Fitting a nanobody to a charged face of ribulose-phosphate 3-epimerase

The site on this bacterial ribulose-phosphate 3-epimerase posed a problem of mixed chemistry. Lysines and acidic residues surrounded a few hydrophobic side chains and exposed backbone groups, so a binder had to cover the nonpolar patches while replacing the hydrogen bonds that polar groups had made with water. All structures and outcomes here came from computation, and none was measured.

Target sequence: MLNSKILIAPSILSADFSDLKNEIKKVEDAGADWIHVDVMDGSFVPNITIGAPVVKCIRKITKLPLDVHLMIVDPDKHIKDFASAGADIITVHAEACKHLQRTLALIKEFGCKAGVSFNPHTPVDLLKYVLEIVDLVLLMTVNPGFGGQTFISSVVPKISEVKKMFQDANLTEKYIEVDGGINTNTAPIVRSAGANVLVAGNAIYGLKTQSEIQQTINKMKA

Starting nanobody sequence: QVQLQESGGGLVQPGGSLRLSCAASGSIFEIYSMGWYRQVPGKERELVATISDSGSTYFADSARGRFTISRGNAKNTVYLQMNNLKPEDTAVYYCWSNPDGPFEFKTWGQGTQVTVSS

Structure prediction before any mutation:
């Protein structure tokens, strides 16, 4: 495994936006490692969610790493604002970047770790040209745009493909993240394939108590 | 962990100049980028300037034309030259660095006070 530690990143897309302070504290106290923030523009995906002003507020609530996932067209225009808002990681979609290497460099120039995401149908072959600069690869296990969707198992071999690319290049300190339909049933599958960051929305925020959330987080790490 | 040591802050009259410096130590990775934020009490922190290891720079509109940023020969030190200082530039200035590795997130210095007043 590239990193022996499994990280859990609850997606606030499934949280109560009217009460983000308590929603974030709840998962942090339950042992979450990162906070995953899904930014959607209504153009790359059908929904519109939240922007940099909300990330700025979240930064005041928690010291946890802010894992910002930009499901937007023309991401270069917005990287500065999300970095200034307090993002620790900024992930862009490969399908949205005309100049992926330049975009990854720009993220890092503004002080963030650089991530690239792939929709379920998108091959990961282009990664071979950005393996050293990228810090994180996010493989969508659902089509992006909505929470609560069912895990697409045909993405699992792609997780192993990315792990092998990094191993063959001796780049063992990288993140492989998965997002979509991740729960206690699918977590073992994606971990075994090589993912070390697991994004979960409904599986975490659908639970009623901190104790249940903690147990679920621990089970997904097992 | 990277440790950042800032220096060069102080009291200056309007129109004056200051040079801030920041040295990074303790990282096992090269530093990909460095820069400066500032914070006025009671207000949110704002980005002032960035510089990458390749020399690419960015300046906020409030700083462009008056401030310059450079890296030292070893690339682990950053300098912010601040000219034509205004009372609005009064703030705590924080250095930050982004190490070239996925597991070390951006780190911050403790800050240095810049005060522009008569």
């Amino acid at each position: 495994m590239l990193n022996s530690k499994i990280l859990i990143a609850p997606s606030i897309l499934s949280a109560d936006f009217s009460d983000l302070k308590n929603e974030i504290k709840k998962v942090e106290d339950a042992g979450a490692d990162w906070i995953h923030v899904d930014v959607m523009d209504g153009s790359f995906v059908p929904n519109i969610t939240i922007g940099a002003p909300v990330v700025k507020c979240i930064r005041k609530i928690t010291k946890l790493p802010l894992d910002v996932h930009l499901m937007i067209v023309d991401p270069d225009k917005h990287i500065k604002d999300f970095a200034s808002a307090g993002a620790d990681i900024i992930t862009v979609h490969a399908e949205a970047c005309k100049h992926l290497q330049r975009t990854l460099a720009l993220i890092k120039e503004f002080g963030c770790k650089a991530g690239v995401s792939f929709n379920p149908h998108t091959p990961v072959d282009l990664l071979k040209y950005v393996l050293e600069i990228v810090d994180l690869v996010l493989l969508m296990t659902v089509n992006p745009g909505f929470g609560g969707q069912t895990f697409i198992s045909s993405v699992v071999p792609k997780i192993s493909e990315v792990k092998k690319m990094f191993q063959d290049a001796n780049l063992t300190e990288k993140y492989i993240e998965v997002d979509g339909g991740i729960n206690t049933n699918t977590a073992p599958i994606v971990r075994s394939a090589g993912a070390n960051v697991l994004v979960a929305g409904n599986a975490i925020y659908g639970l009623k108590t901190q104790s249940e959330i903690q147990q679920t987080i621990n089970k997904m790490k097992a | 962990q990277v440790q950042l040591q800032e220096s060069g802050g102080g009291l200056v009259q309007p129109g004056g100049s200051l040079r801030l410096s920041c040295a990074a130590s303790g990282s096992i990775f090269e530093i990909y980028s460095m820069g400066w934020y500032r914070q006025v009490p009671g207000k949110e922190r704002e980005l002032v300037a960035t510089i990458s290891d390749s020399g690419s720079t960015y300046f906020a509109d409030s700083a462009r034309g008056r401030f310059t940023i450079s890296r030292g020969n070893a690339k682990n030190t950053v300098y912010l030259q601040m000219n034509n200082l205004k009372p609005e530039d009064t703030a705590v200035y924080y250095c930050w660095s982004n190490p070239d590795g996925p597991f070390e997130f951006k780190t911050w210095g403790q800050g240095t006070q810049v005060t522009v007043s008569s």

Residues were numbered sequentially along each chain, without an antibody numbering scheme, and all mutations were in the binder. At the start, its CDR1 and CDR2 lay against the target helix bearing Lys108, Glu109 and Phe110. CDR3 ran past the target's Lys113 toward Tyr175, while the framework reached the target's Lys56 and Ser84.

In trial 1, following Y58H+F103G, the binder was predicted to bind more tightly. In CDR2, Tyr58 had packed on the target's Lys80 and Phe110; histidine kept the Phe110 contact and added a hydrogen bond to Glu109. In CDR3, Phe103 had covered the target's Asn3, Glu173 and Tyr175, whereas glycine only grazed Tyr175. The new bond or a freer loop may have outweighed the lost packing and some newly close like charges. Both mutations entered the running best.

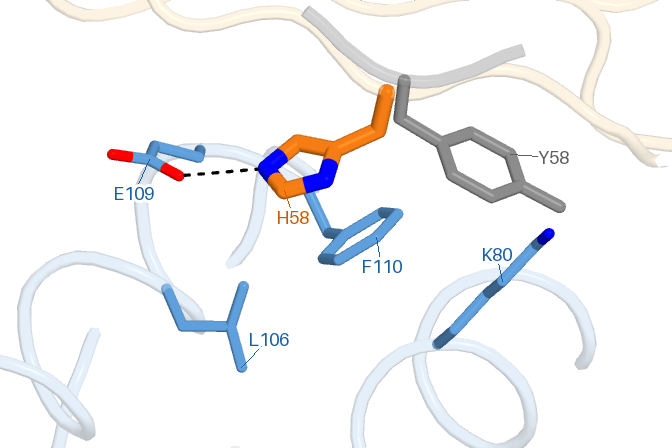
Y58H beside the target's Lys80, Glu109 and Phe110, with the old side chain gray, the new one orange and target residues blue. Only one of the repeated predictions is pictured each time, with dashes for its possible hydrogen bonds; some don't hold up in repeat predictions, and the text doesn't count them.

In trial 2, the S52I+F105Y variant's predicted engagement with the target faded sharply, and no reliable pose emerged. Ser52 in CDR2 had only brushed the target's Glu109, but Phe105 in CDR3 had nestled among the target's Trp34, Pro65, Asp88, Ile89 and Lys113. An added hydroxyl might have fitted that largely nonpolar pocket poorly, although a branched isoleucine beside Glu109 could also have been responsible.

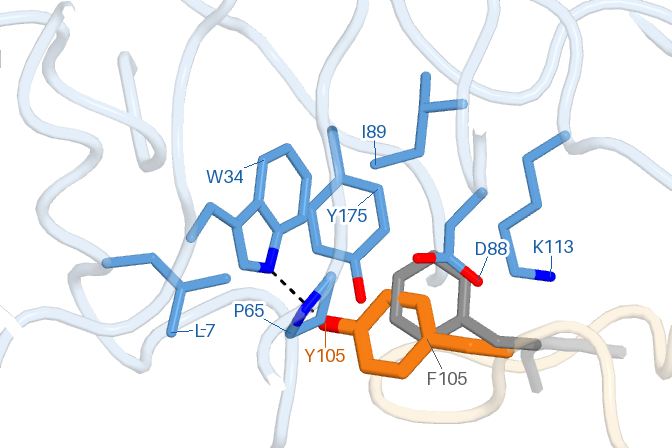
F105Y among the target's Trp34, Pro65, Asp88, Ile89 and Lys113.

In trial 3, G101D+P102Y, compared with the running best, was predicted to reduce affinity greatly. The backbone of Gly101 in CDR3 had hydrogen-bonded to the target's Lys113, and Pro102 had rested on the target's Asp135, Glu173, Lys174 and Tyr175. The variant could not be placed with confidence. Plausibly the aspartate was repelled by the acidic neighbourhood, or tyrosine was too bulky for the proline's place.

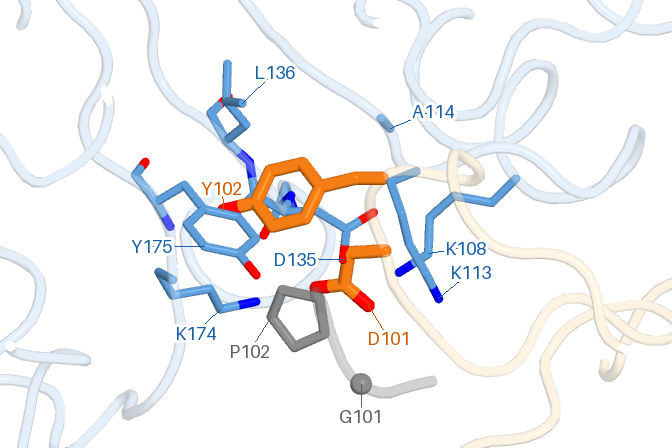
G101D+P102Y laid onto the earlier pose, near the target's Lys113, Asp135 and Tyr175.

In trial 4, with S33D+G103S, the binder was expected to rank far below the running best, and its pose was uncertain. Ser33 in CDR1 had hydrogen-bonded to the backbone of the target's Lys108 and packed on Glu109. A charged aspartate cannot donate such a side-chain bond and would have faced another acid. Serine at 103 may also have restricted the loop.

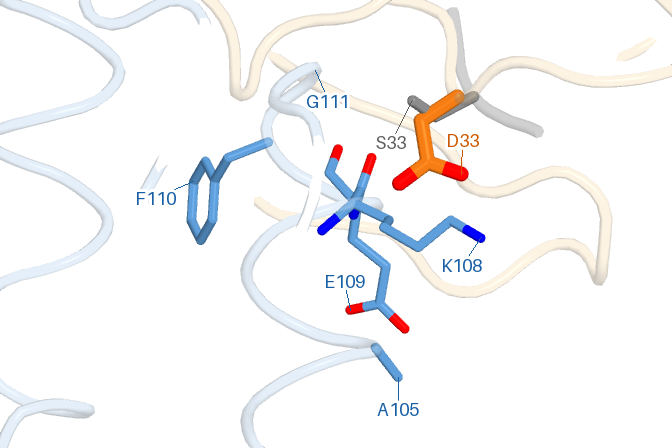
S33D laid onto the earlier pose, beside the target's Lys108 and Glu109.

In trial 5, following S56T+K106R, tighter binding was predicted. Threonine in CDR2 packed on the target's Glu109, which serine had scarcely reached. In CDR3, Lys106 had simply lain against the target's Gly111; arginine kept that contact and hydrogen-bonded to the backbone of Ala83, Ala87 and Phe110. Its broad guanidinium group can serve several carbonyls at once, which probably suited this spot. The binder's Tyr37 also gained a bond to the target's Ser84, while its Glu44 lost a salt bridge to the target's Lys60. Both mutations were carried forward.

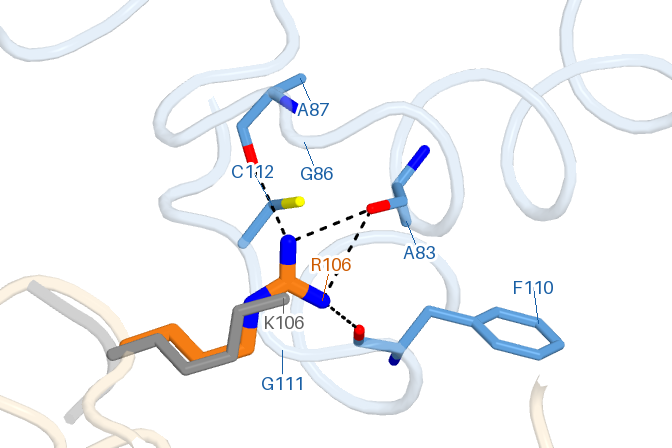
K106R with the target's Ala83, Ala87, Phe110 and Gly111.

In trial 6, the F29Y+N98L+G101H variant's computed engagement intensified. Position 29 in CDR1 made no lasting contact before or after. In CDR3, Asn98 had hydrogen-bonded to the target's Lys113 and the backbone of Lys108 and Cys112; leucine traded those bonds for packing on the same stretch. His101 retained the backbone bond to the target's Lys113 and added packing and a hydrogen bond with Glu173, beyond glycine's reach. All three joined the running best, their separate contributions unresolved.

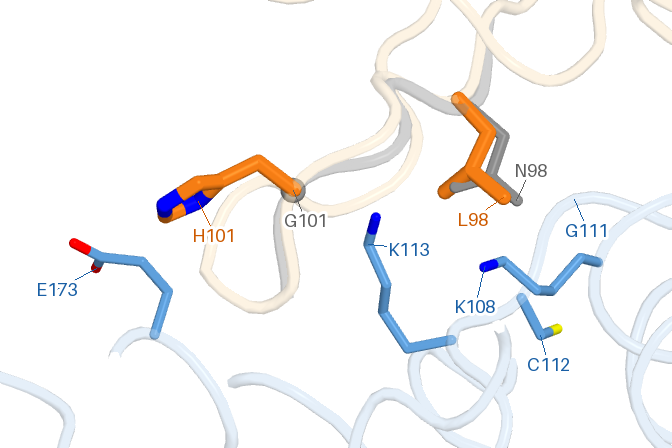
N98L+G101H near the target's Lys108, Cys112, Lys113 and Glu173.

In trial 7, L98M+R106H was predicted to reduce affinity greatly relative to the running best. Methionine packed on the same target residues as leucine. Histidine, however, bonded only to the backbone of the target's Gly111, giving up arginine's bonds to Ala83, Ala87 and Phe110, and the framework contacts shifted. The shorter side chain at 106 seemed the likelier cause.

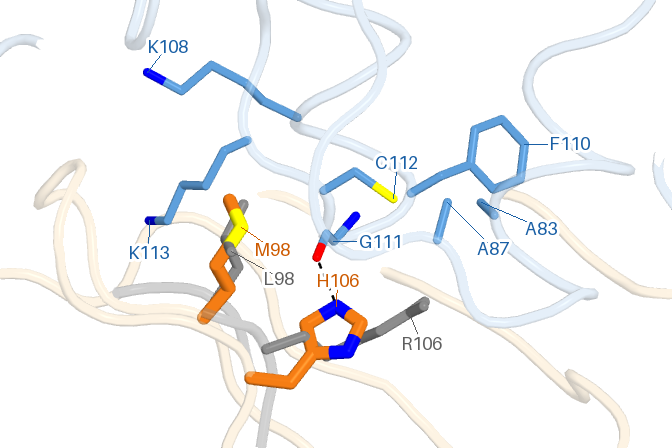
L98M+R106H near the target's Ala83, Ala87, Phe110, Gly111 and Lys113.

In trial 8, with T56S+H58Y+H101S, the binder was expected to rank below the running best. Ser56 withdrew from the target's Glu109, and Tyr58 regained packing on Lys80 but lost the Glu109 hydrogen bond. Ser101 kept the backbone bond to the target's Lys113 without reaching Glu173. Both histidines had thus been bonding to glutamates, and losing those pairings offered a reasonable explanation.

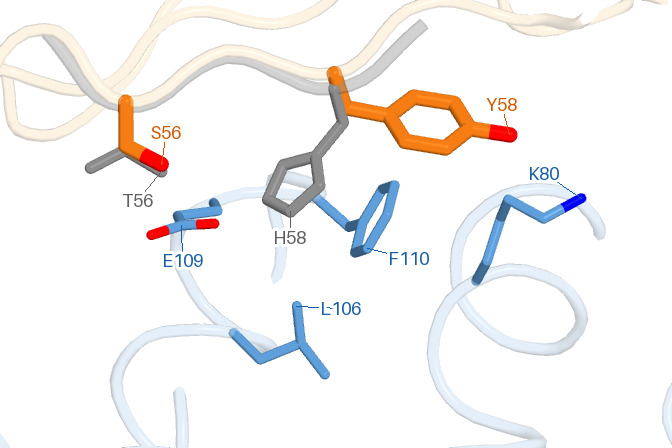
T56S+H58Y beside the target's Lys80, Glu109 and Phe110.

In trial 9, following L98D+G103A, the binder was predicted to bind far less tightly. Asp98 left leucine's place on the target's Lys108 to Lys113 stretch and formed a salt bridge with the target's Lys56, implying a different pose. Ala103 lost glycine's faint touch on the target's Tyr175. A negative charge against backbone carbonyls may have dislodged the loop, though the alanine was not tested separately.

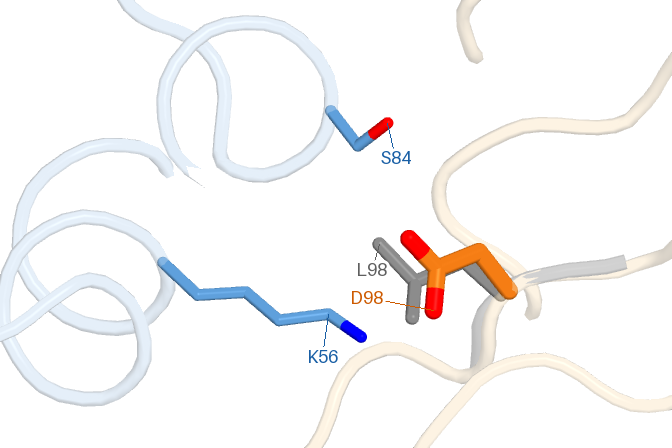
L98D with the target's Lys56 and Ser84, the old binder laid onto the new pose.

In trial 10, the L98Y+G103D+F105Q variant's modelled engagement fell steeply, leaving no dependable pose. Tyrosine added bulk where leucine had lain against the target's Gly111, aspartate brought charge near its Glu173, and glutamine removed the aromatic ring from the pocket by its Trp34. Any of these could have been enough.

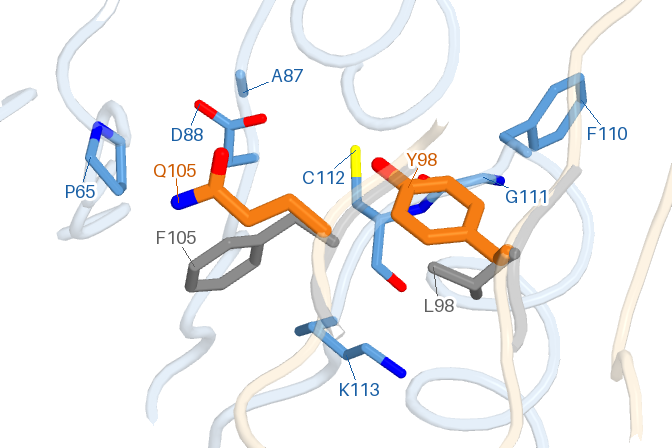
L98Y+F105Q laid onto the earlier pose, near the target's Pro65, Asp88, Gly111 and Lys113.

In trial 11, Y32D+S33G+F105L was predicted to lower affinity far beneath that of the running best. In CDR1, Asp32 replaced tyrosine's packing on the target's Lys108 with a salt bridge, but the binder's Asp100 lost its own bridge to that lysine. Gly33 gave up serine's hold on the helix. Leu105 still touched the target's Pro65 and Asp88 but no longer Trp34, Ile89 or Lys113, suggesting that hydrophobicity alone did not fill the pocket.

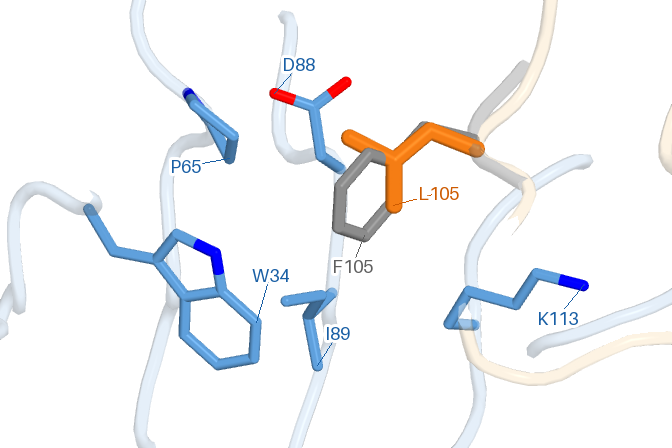
F105L among the target's Trp34, Pro65, Asp88, Ile89 and Lys113.

In trial 12, with D100W+H101W, the binder was expected to rank far below the running best. Trp100 in CDR3 exchanged the salt bridge with the target's Lys108 for glancing contacts around Ile133. Trp101 kept the backbone bond to the target's Lys113 and packed on Glu173 without hydrogen-bonding to it. Large rings apparently could not compensate for the lost polar pairings.

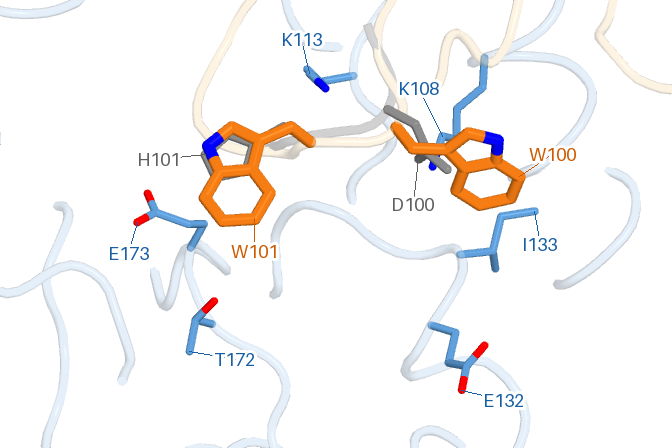
D100W+H101W near the target's Lys108, Lys113, Ile133 and Glu173.

In trial 13, following Y32R+P102A, the binder was predicted to bind about as tightly as the running best. Arg32 still packed on the target's Lys108 despite their like charges. Ala102 kept the target's Asp135 and Tyr175 but lost Glu173 and Lys174, while the binder's Thr50 gained a bond to the backbone of the target's Glu109. Both positions appeared to have some latitude, unless their effects cancelled. Neither mutation was kept.

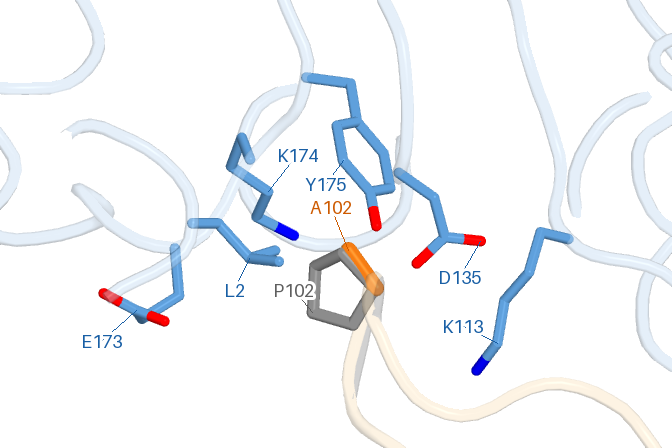
P102A beside the target's Asp135, Glu173, Lys174 and Tyr175.

In trial 14, the P99A+G103P+F105Y variant's predicted engagement dropped sharply, with no trustworthy placement. Pro99 had made a backbone hydrogen bond to the target's Lys113. Removing one proline and putting another in place of glycine could have reshaped CDR3, and tyrosine again brought a hydroxyl to the pocket by the target's Trp34.

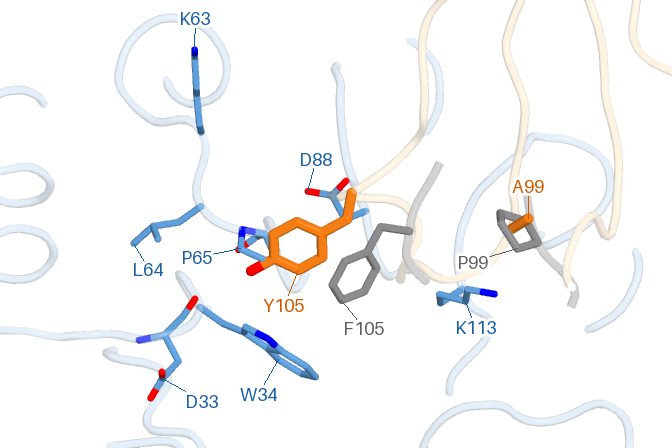
P99A+F105Y laid onto the earlier pose, near the target's Trp34, Pro65, Asp88 and Lys113.

In trial 15, Y32F+L98F+F105D was predicted to reduce affinity greatly against the running best, and the pose was again unresolved. Phenylalanine was a mild substitute for the tyrosine on the target's Lys108, but might have crowded position 98. The stronger suspect was Asp105, which would have put a charge into the nonpolar pocket beside the target's own Asp88.

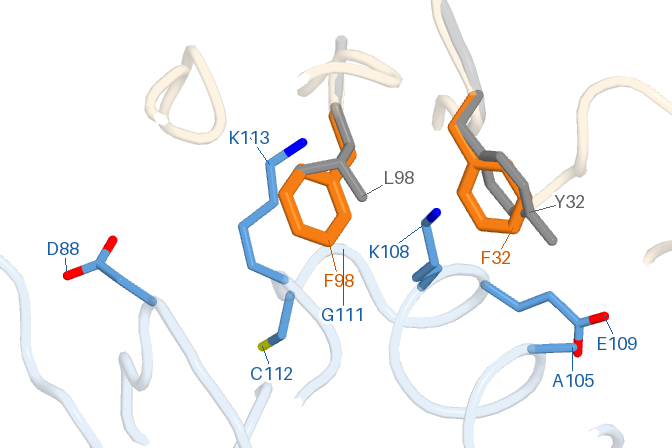
Y32F+L98F laid onto the earlier pose, near the target's Lys108, Gly111 and Lys113.

In trial 16, with T56S+L98N, the binder was expected to rank alongside the running best, which was retained. Ser56 loosened its contact with the target's Glu109, and Asn98 restored the hydrogen bonds to Lys108, Cys112 and Lys113. That both reversions were tolerated suggested that the earlier gains owed more to Arg106 and His101, although Tyr29 was never isolated. It also pointed to the histidines in trial 8.

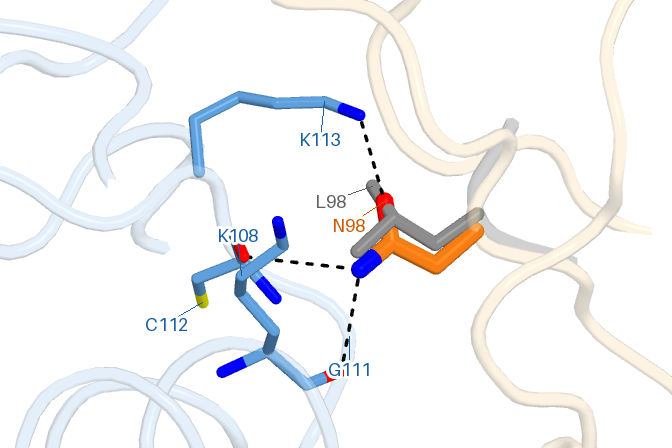
L98N beside the target's Lys108, Gly111, Cys112 and Lys113.

In trial 17, following S52K+G103V, much weaker binding was predicted. Val103 packed on the target's Tyr175 more fully than glycine, but Lys52 found no stable partner despite the target's nearby Glu109. The binder's Ser33 and Thr56 lost their packing on that glutamate, and its Thr50 left Phe110 and bonded to Glu109. The long lysine may have disturbed CDR2, or valine may have strained CDR3.

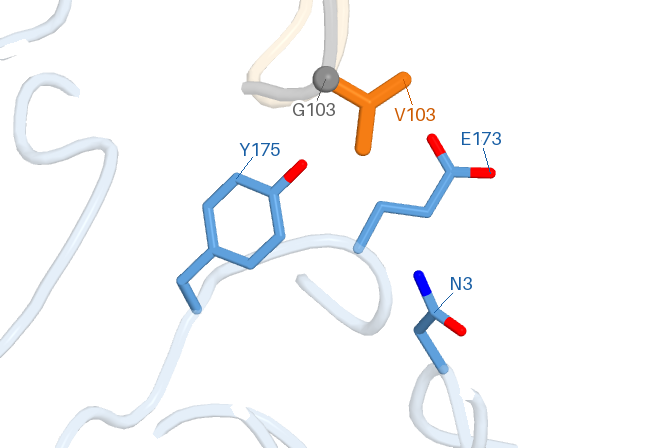
G103V near the target's Asn3, Glu173 and Tyr175.

In trial 18, the S33G+F105V variant's computed engagement faded greatly, and no convincing pose was found. Glycine removed the hydroxyl by the backbone of the target's Lys108, and valine was probably too short to span the pocket from Trp34 to Lys113. As in trial 11, the two losses could not be separated.

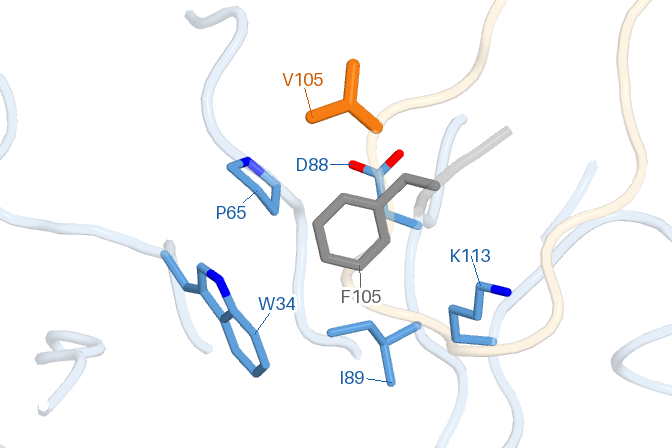
F105V laid onto the earlier pose, among the target's Trp34, Pro65, Asp88, Ile89 and Lys113.

The best design overall was that of trial 6, carrying F29Y+S56T+Y58H+N98L+G101H+F103G+K106R. It was predicted to bind far better than the start, with a confidently modelled interface.

Final nanobody sequence: QVQLQESGGGLVQPGGSLRLSCAASGSIYEIYSMGWYRQVPGKERELVATISDSGTTHFADSARGRFTISRGNAKNTVYLQMNNLKPEDTAVYYCWSLPDHPGEFRTWGQGTQVTVSS

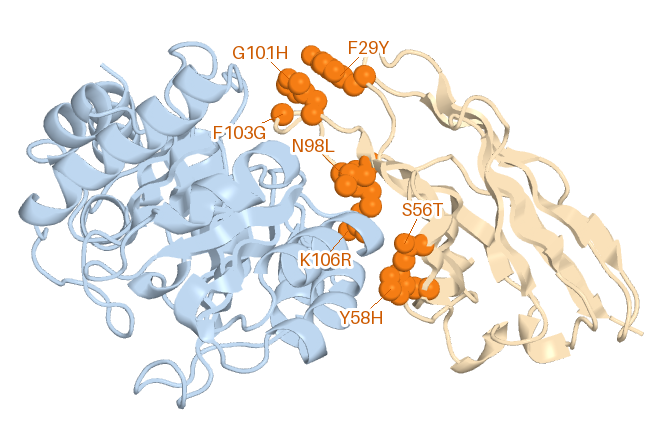
The final complex, with the target pale blue, the binder pale orange and side chains that differ from the start as orange spheres.

For this target, the predictions favored phenylalanine at binder position 105, filling the pocket of Trp34, Pro65 and Ile89, and arginine at 106, reaching the backbone of Ala83, Ala87 and Phe110. They favored histidines at 58 and 101 for the target's Glu109 and Glu173, serine at 33 and aspartate at 100 for its Lys108, and a CDR3 backbone able to bond to its Lys113. Small residues at 52 and glycine at 103 accompanied the best results. Position 98 accepted leucine or asparagine, and 32, 56 and 102 showed some tolerance.

The changes to avoid were any replacement of the binder's Phe105, acids at 33, 98, 101 or 103, and large rings at 98 or 100 to 102. Because these always came with other mutations, each remained an inference. More contact or a new salt bridge did not by itself improve predicted binding; the favored designs added well-placed hydrogen bonds while keeping the aromatic anchor seated.